The target was flagellin N-methylase, from bacteria.

Target sequence: MFLINRILISAEIITKRFSCDISECRGICCCDGEYGAPVEFGEIEVLQSILKDIVPYLSEKSNHKIKAEGVCKRSVWGGYETPLSDDGSCVYAVEKNGIVFCGIELAWKDGKITFRKPISCHLYPVRVRKFGIFECLVYEHWDICRSHNSENTPLVFEFVSDALQRKYGADFVDRLREIAYK

Starting binder sequence: SEEEIEEIIDKIQERLSELNITLKVELPEDEGDYEEFLYNLVRGAVEEFNKTGKHSEEAIEMFEEVLEDLEEVGDEELLNQVRELVEEYRKNQ

Modelled complex:
Amino acid sequence: MFLINRILISAEIITKRFSCDISECRGICCCDGEYGAPVEFGEIEVLQSILKDIVPYLSEKSNHKIKAEGVCKRSVWGGYETPLSDDGSCVYAVEKNGIVFCGIELAWKDGKITFRKPISCHLYPVRVRKFGIFECLVYEHWDICRSHNSENTPLVFEFVSDALQRKYGADFVDRLREIAYK
Amino acid sequence: SEEEIEEIIDKIQERLSELNITLKVELPEDEGDYEEFLYNLVRGAVEEFNKTGKHSEEAIEMFEEVLEDLEEVGDEELLNQVRELVEEYRKNQ
Repeated sequence: MFLINRILISAEIITKRFSCDISECRGICCCDGEYGAPVEFGEIEVLQSILKDIVPYLSEKSNHKIKAEGVCKRSVWGGYETPLSDDGSCVYAVEKNGIVFCGIELAWKDGKITFRKPISCHLYPVRVRKFGIFECLVYEHWDICRSHNSENTPLVFEFVSDALQRKYGADFVDRLREIAYK
Repeated sequence: SEEEIEEIIDKIQERLSELNITLKVELPEDEGDYEEFLYNLVRGAVEEFNKTGKHSEEAIEMFEEVLEDLEEVGDEELLNQVRELVEEYRKNQ
């Protein structure tokens, strides 16, 4: 682990390579979890405020579930997570031609909202775990999400650099780049 | 107490952040073992200061504060383990 301020970073984040091949994985990260995606406290109000704008992107079942349970639910280990549909997929997941997308991100891509998706989903395959006062960044992906390990594939931190900048700022990303290329 | 150990860990982190130091540290096998993490953190700091050869005065000051705070904690085994790391660092200066 590398320590930067109160953030512990697994060495894999700066040494391993990762990119999504949506044609092979078909968006499995939204539908193969045992639990919903973590939702940060500050994201709850945002999700509530955009709900009407994402309704057209979600299935009728998903919209009913959100109406019944809310935009998120309490997690069994504390905090909040996205609700799950009856089939175990994230309530915000939507299938198009055999590929699973995030309905929130689809609305964002269309310019309907300014919120892209929960930060936990934006960081994938980087997971955030807690250790006392520290946050631990680890590299964890589904077995079916094959990392393509070629010289043209970005490093993990480069793949998620927008999400890292969103959560921790540009200076943090610059610090990771310095460590990775020294 | 775990709260006292966590406060010492946070002080170390703050001093390293002020010096703009990136530290390599091992996590304990038991996530609740703050004593092991404190030891690993001090060991990682000693290794980094030795590797760079920079900030030796600030490093000694930080380590002395850690030892003083650990004396207040009353964990004699942890204090002795950390003292050994600090004395080895001092000997190499």

Every structure and every effect on binding described here came from computation, and none was measured.

The first trial made the mutation E31P in a binder loop, where the glutamate lay against the target's F131. For binding, the prediction was unfavorable. Proline kept that contact, but the binder's D10, S17 and F37 each lost one, while Q13 and L27 gained others. The rigid ring may have shifted how the binder sat.

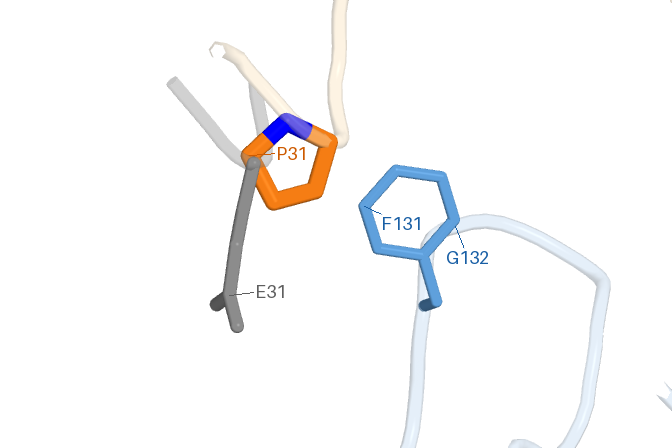
E31P near the target's F131 and G132, with the old side chain gray, the new one orange and target residues blue. Each close-up shows one of several predicted models, with close polar atoms joined by dashes; the text goes by what most predictions agree on, which may be fewer bonds.

The second trial combined Q13V, E31V and L41D. Q13, in the binder's first helix, rested against the target's N5, R6 and F134. E31 touched the target's F131, and L41, in the second helix, grazed the target's L3. The predicted hold became far looser, and the binder could no longer be placed reliably. A charge in leucine's hydrophobic surroundings could have been costly, though no mutation could be singled out.

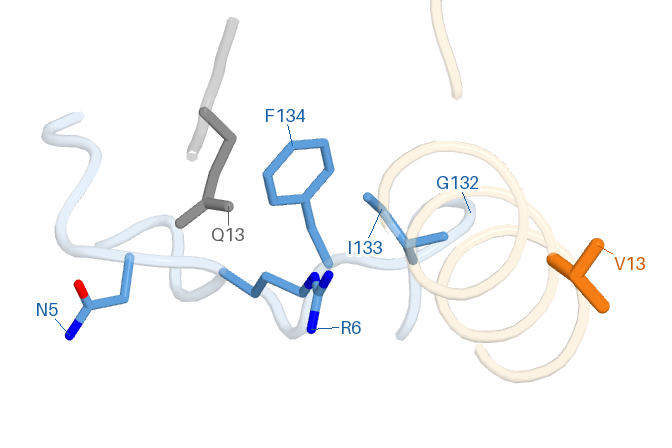
Q13V, overlaid on the earlier design's pose, with the target's N5, R6, G132, I133 and F134.

Next came S17T, at a first-helix serine that hydrogen-bonded to the target's N5. Putting it into the incumbent, still the starting design, left the modelled grip about the same. Threonine made the same bond, so the hydroxyl common to both residues apparently sufficed.

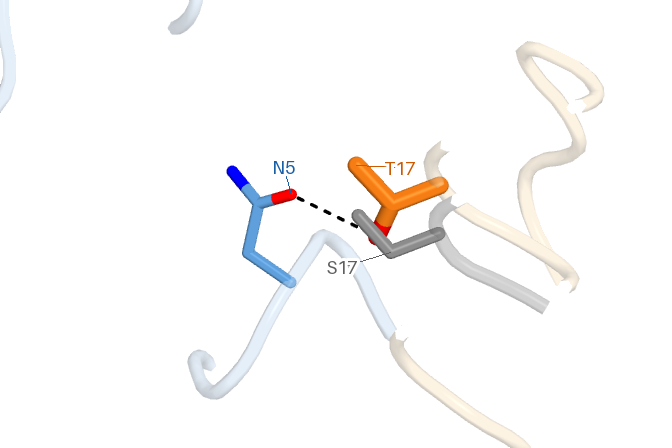
S17T beside the target's N5.

The fourth trial, L41Y, returned to the leucine that only brushed the target's L3. The computed effect was unfavorable. Tyrosine made fuller contact with that residue, but the binder lost the backbone hydrogen bond from its L23 to the target's L3, and the bond from its S17 to the target's N5. The larger ring probably disturbed the strand pairing between the proteins.

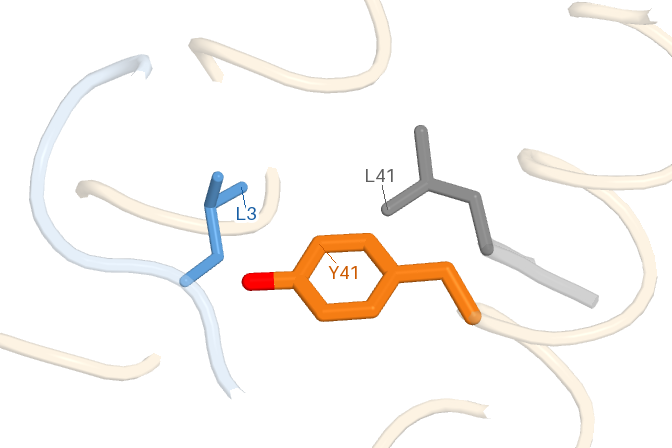
L41Y beside the target's L3.

S56I changed a serine in the binder's third helix that had no steady contact with the target. The predicted hold was tighter, and this design became the incumbent. Isoleucine made no steady contact either, and the binder's E31 came away from the target's F131. The contacts did not explain the gain.

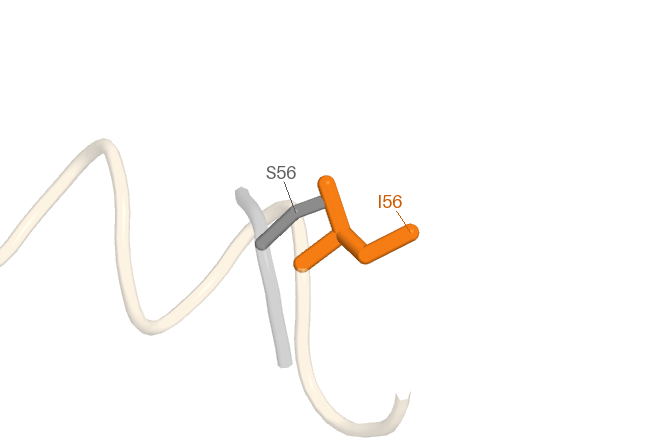
S56I, with no target residue close enough to be drawn.

The sixth trial tested E2N near the start of the binder's first helix, also without a lasting target contact. With it, the incumbent's expected grip was essentially unchanged. Asparagine likewise stayed off the interface, presumably why losing the charge mattered little.

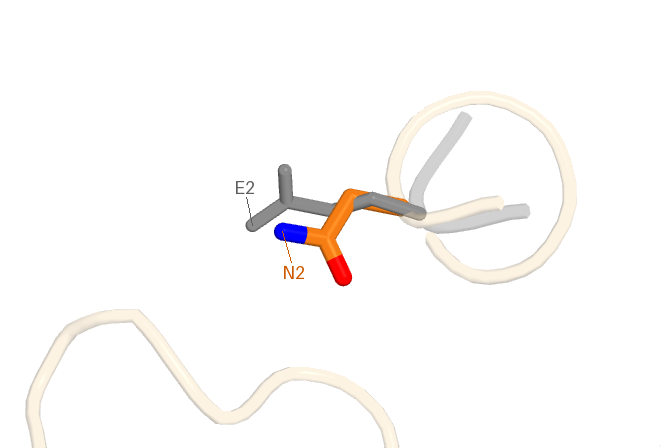
E2N, with no target residue in drawing range.

The seventh trial brought together Q13L, L23F and K24M. The binder's Q13 touched the target's N5, R6 and F134. In the binder's strand, L23 paired backbones with the target's L3, and K24 lay against the target's F2. The prediction was strongly unfavorable.

Leucine traded the target's N5 for L3, phenylalanine also pressed on that L3, and methionine added the target's M1. Meanwhile the binder's S17 lost its hydrogen bond to the target's N5. Crowding around the target's L3 was a possible cause, but the three effects could not be separated.

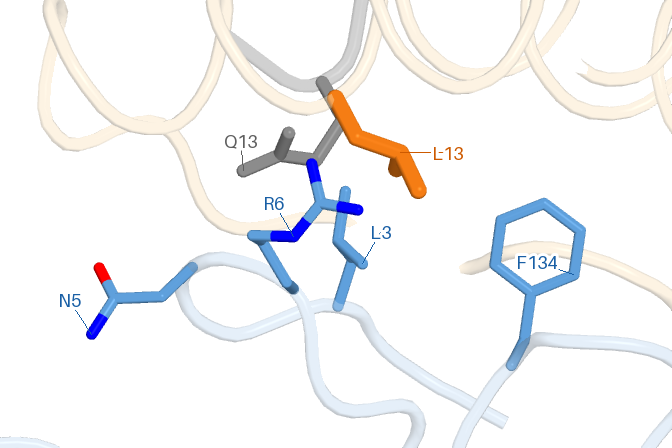
Q13L with the target's L3, N5, R6 and F134.

The eighth trial combined Q13T and L23Y, at two of those same sites, with L27V, at a loop leucine touching the target's M1 and F131. The computed hold was much looser. Threonine retained only the target's F134, tyrosine kept the backbone bond and leaned on the target's L3, and valine added the target's L8. Both trials with an aromatic at binder position 23 had fared badly, suggesting limited room, though neither isolated it.

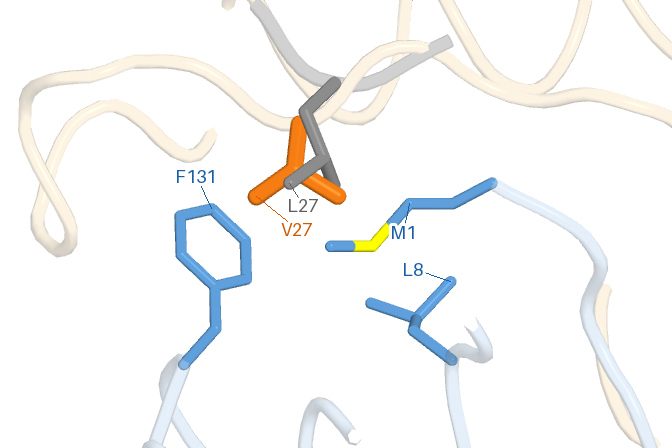
L27V among the target's M1, L8 and F131.

Then L27M was tried alone, again replacing the leucine against the target's M1 and F131. It improved the modelled grip and joined S56I in the incumbent. Methionine kept both contacts and reached the target's L8. Its long, flexible chain probably fitted this hydrophobic patch well. Reaching that residue was no guarantee, however, since valine had done so too in a losing combination.

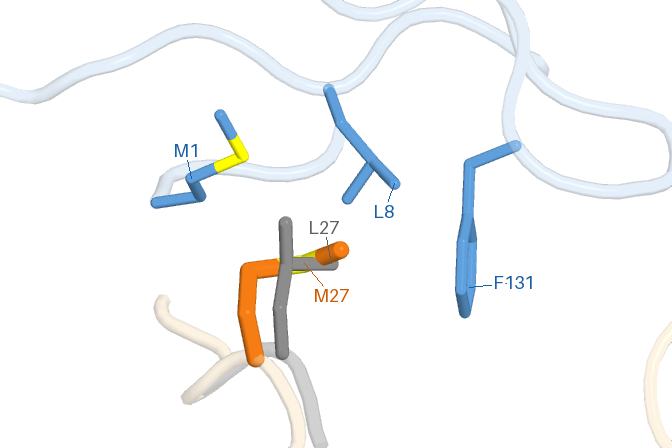
L27M among the target's M1, L8 and F131.

The tenth trial made Q13A, N20R and K24E. The binder's Q13 still touched the target's N5, R6 and F134, its loop residue N20 hydrogen-bonded to the target's R175, and its K24 rested on the target's F2. The predicted effect was favorable, and all three mutations were carried forward.

Alanine kept only the target's F134, and glutamate stayed on the target's F2. Arginine formed a salt bridge with the target's D171 and used its backbone to hydrogen-bond to the target's R175, despite bringing two positive charges close. The new bridge may have helped, but the credit belonged to the set.

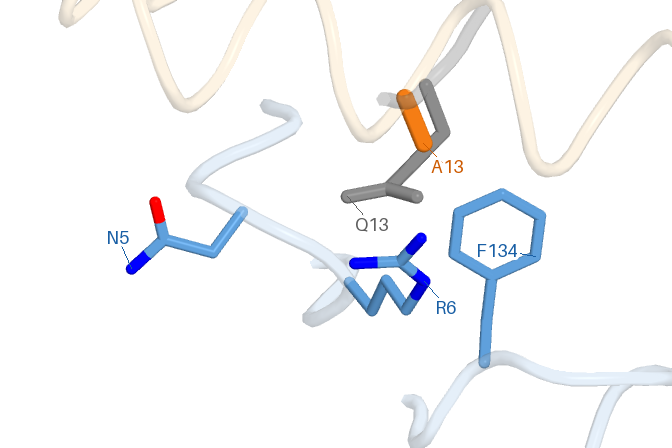
Q13A with the target's N5, R6 and F134.

F37L altered a second-helix phenylalanine nestled against the target's L8, F131 and F134. The expected hold was looser. Leucine kept both target rings but no longer reached the target's L8, and the binder's Y34 lost touch with the target's F131. The smaller side chain likely left this hydrophobic cluster underfilled.

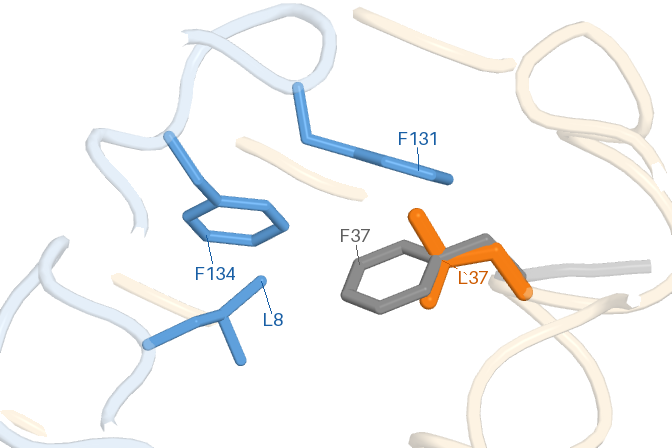
F37L with the target's L8, F131 and F134.

The twelfth trial, E24F, replaced the strand glutamate lying on the target's F2. The incumbent's predicted grip stayed about level, although phenylalanine touched the target's M1 as well. Lysine, glutamate, methionine and phenylalanine had now all rested on the target's F2, suggesting that this contact needed no particular charge.

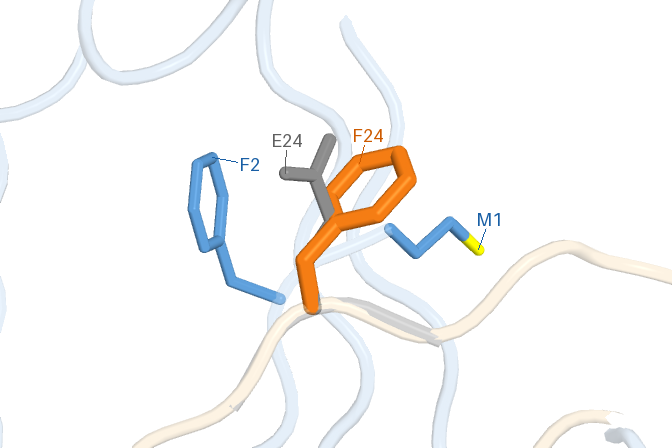
E24F beside the target's M1 and F2.

The thirteenth trial grouped E14Q, E31P and E47R. E14, in the binder's first helix, formed a salt bridge with the target's R6, while E31 in the loop and E47 in the second helix had no steady target contact. Together they had no clear computed effect, and none was kept.

Glutamine replaced the bridge with a hydrogen bond, perhaps an adequate substitute. Proline just skimmed the target's F131, and arginine made no lasting contact. The earlier cost of E31P may have depended on the surrounding design, or been masked here.

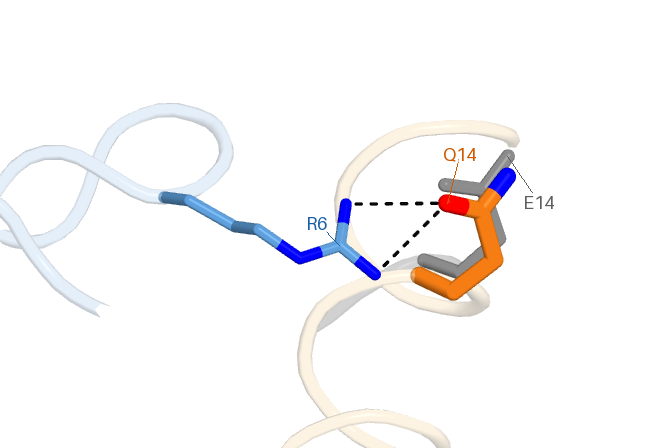
E14Q beside the target's R6.

D10E lengthened a first-helix aspartate that bridged to the target's R6 and touched the target's I133. The modelled hold was neither tighter nor looser. Glutamate preserved both interactions and lay against the arginine too, but the binder's E14 lost its own bridge to it. The two acids seemed to compete for one partner.

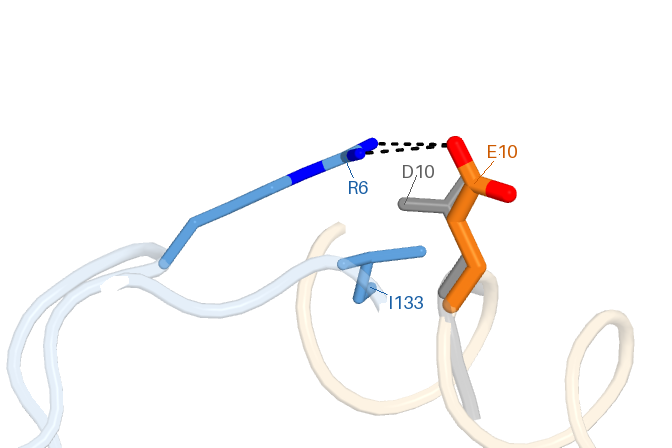
D10E with the target's R6 and I133.

I21E changed a binder loop isoleucine whose backbone hydrogen-bonded to the target's R175. It greatly loosened the incumbent's predicted grip. Glutamate formed no salt bridge with that arginine, lost the backbone bond and made only glancing contact with the target's L3 and R175. Isoleucine had probably anchored the loop through hydrophobic packing, which a charged side chain could not supply.

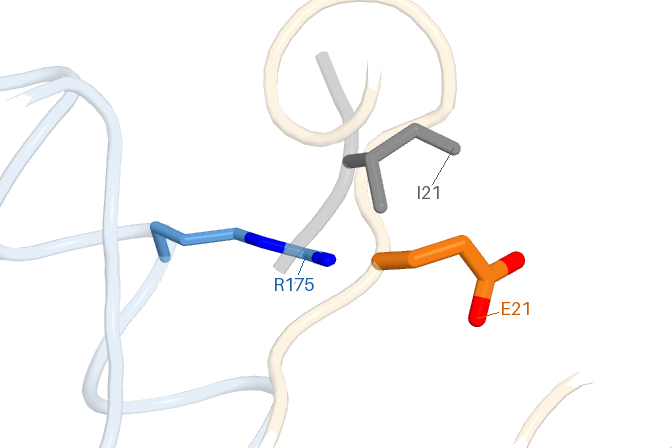
I21E beside the target's R175.

The best design was therefore the one from the tenth trial, carrying Q13A, N20R, K24E, L27M and S56I. Its interface was modelled with confidence, and its predicted binding was far better than that of the starting design.

Final binder sequence: SEEEIEEIIDKIAERLSELRITLEVEMPEDEGDYEEFLYNLVRGAVEEFNKTGKHIEEAIEMFEEVLEDLEEVGDEELLNQVRELVEEYRKNQ

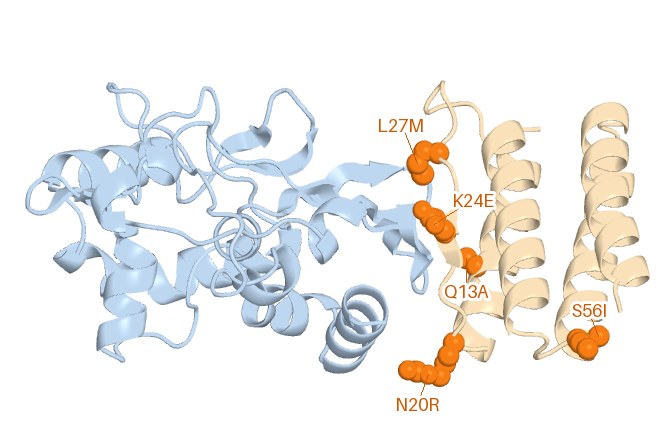
The whole final complex, with the target pale blue, the binder pale orange and side chains differing from the start as orange spheres.

So what did this target want? The predictions favored a binder strand whose L23 and V25 paired backbones with the target's L3 and M1. Beside it, they favored hydrophobic side chains over the target's M1, L8, F131 and F134, notably methionine at binder position 27 and phenylalanine at 37.

Around that core, the favored binder offered an acid at position 10 to the target's R6, a small hydroxyl residue at 17 to the target's N5, and hydrogen bonds from positions 20 to 22 to the target's R175. Alanine at 13 and arginine at 20, the latter reaching the target's D171, were supported only as part of a group. Position 24 was tolerant, and isoleucine at 56 helped for reasons unseen.

The predictions argued against glutamate at binder position 21, leucine at 37 and tyrosine at 41, and less certainly against aromatics at 23 and proline at 31. Extra contact was not favored when it came at the cost of the backbone hydrogen bonds.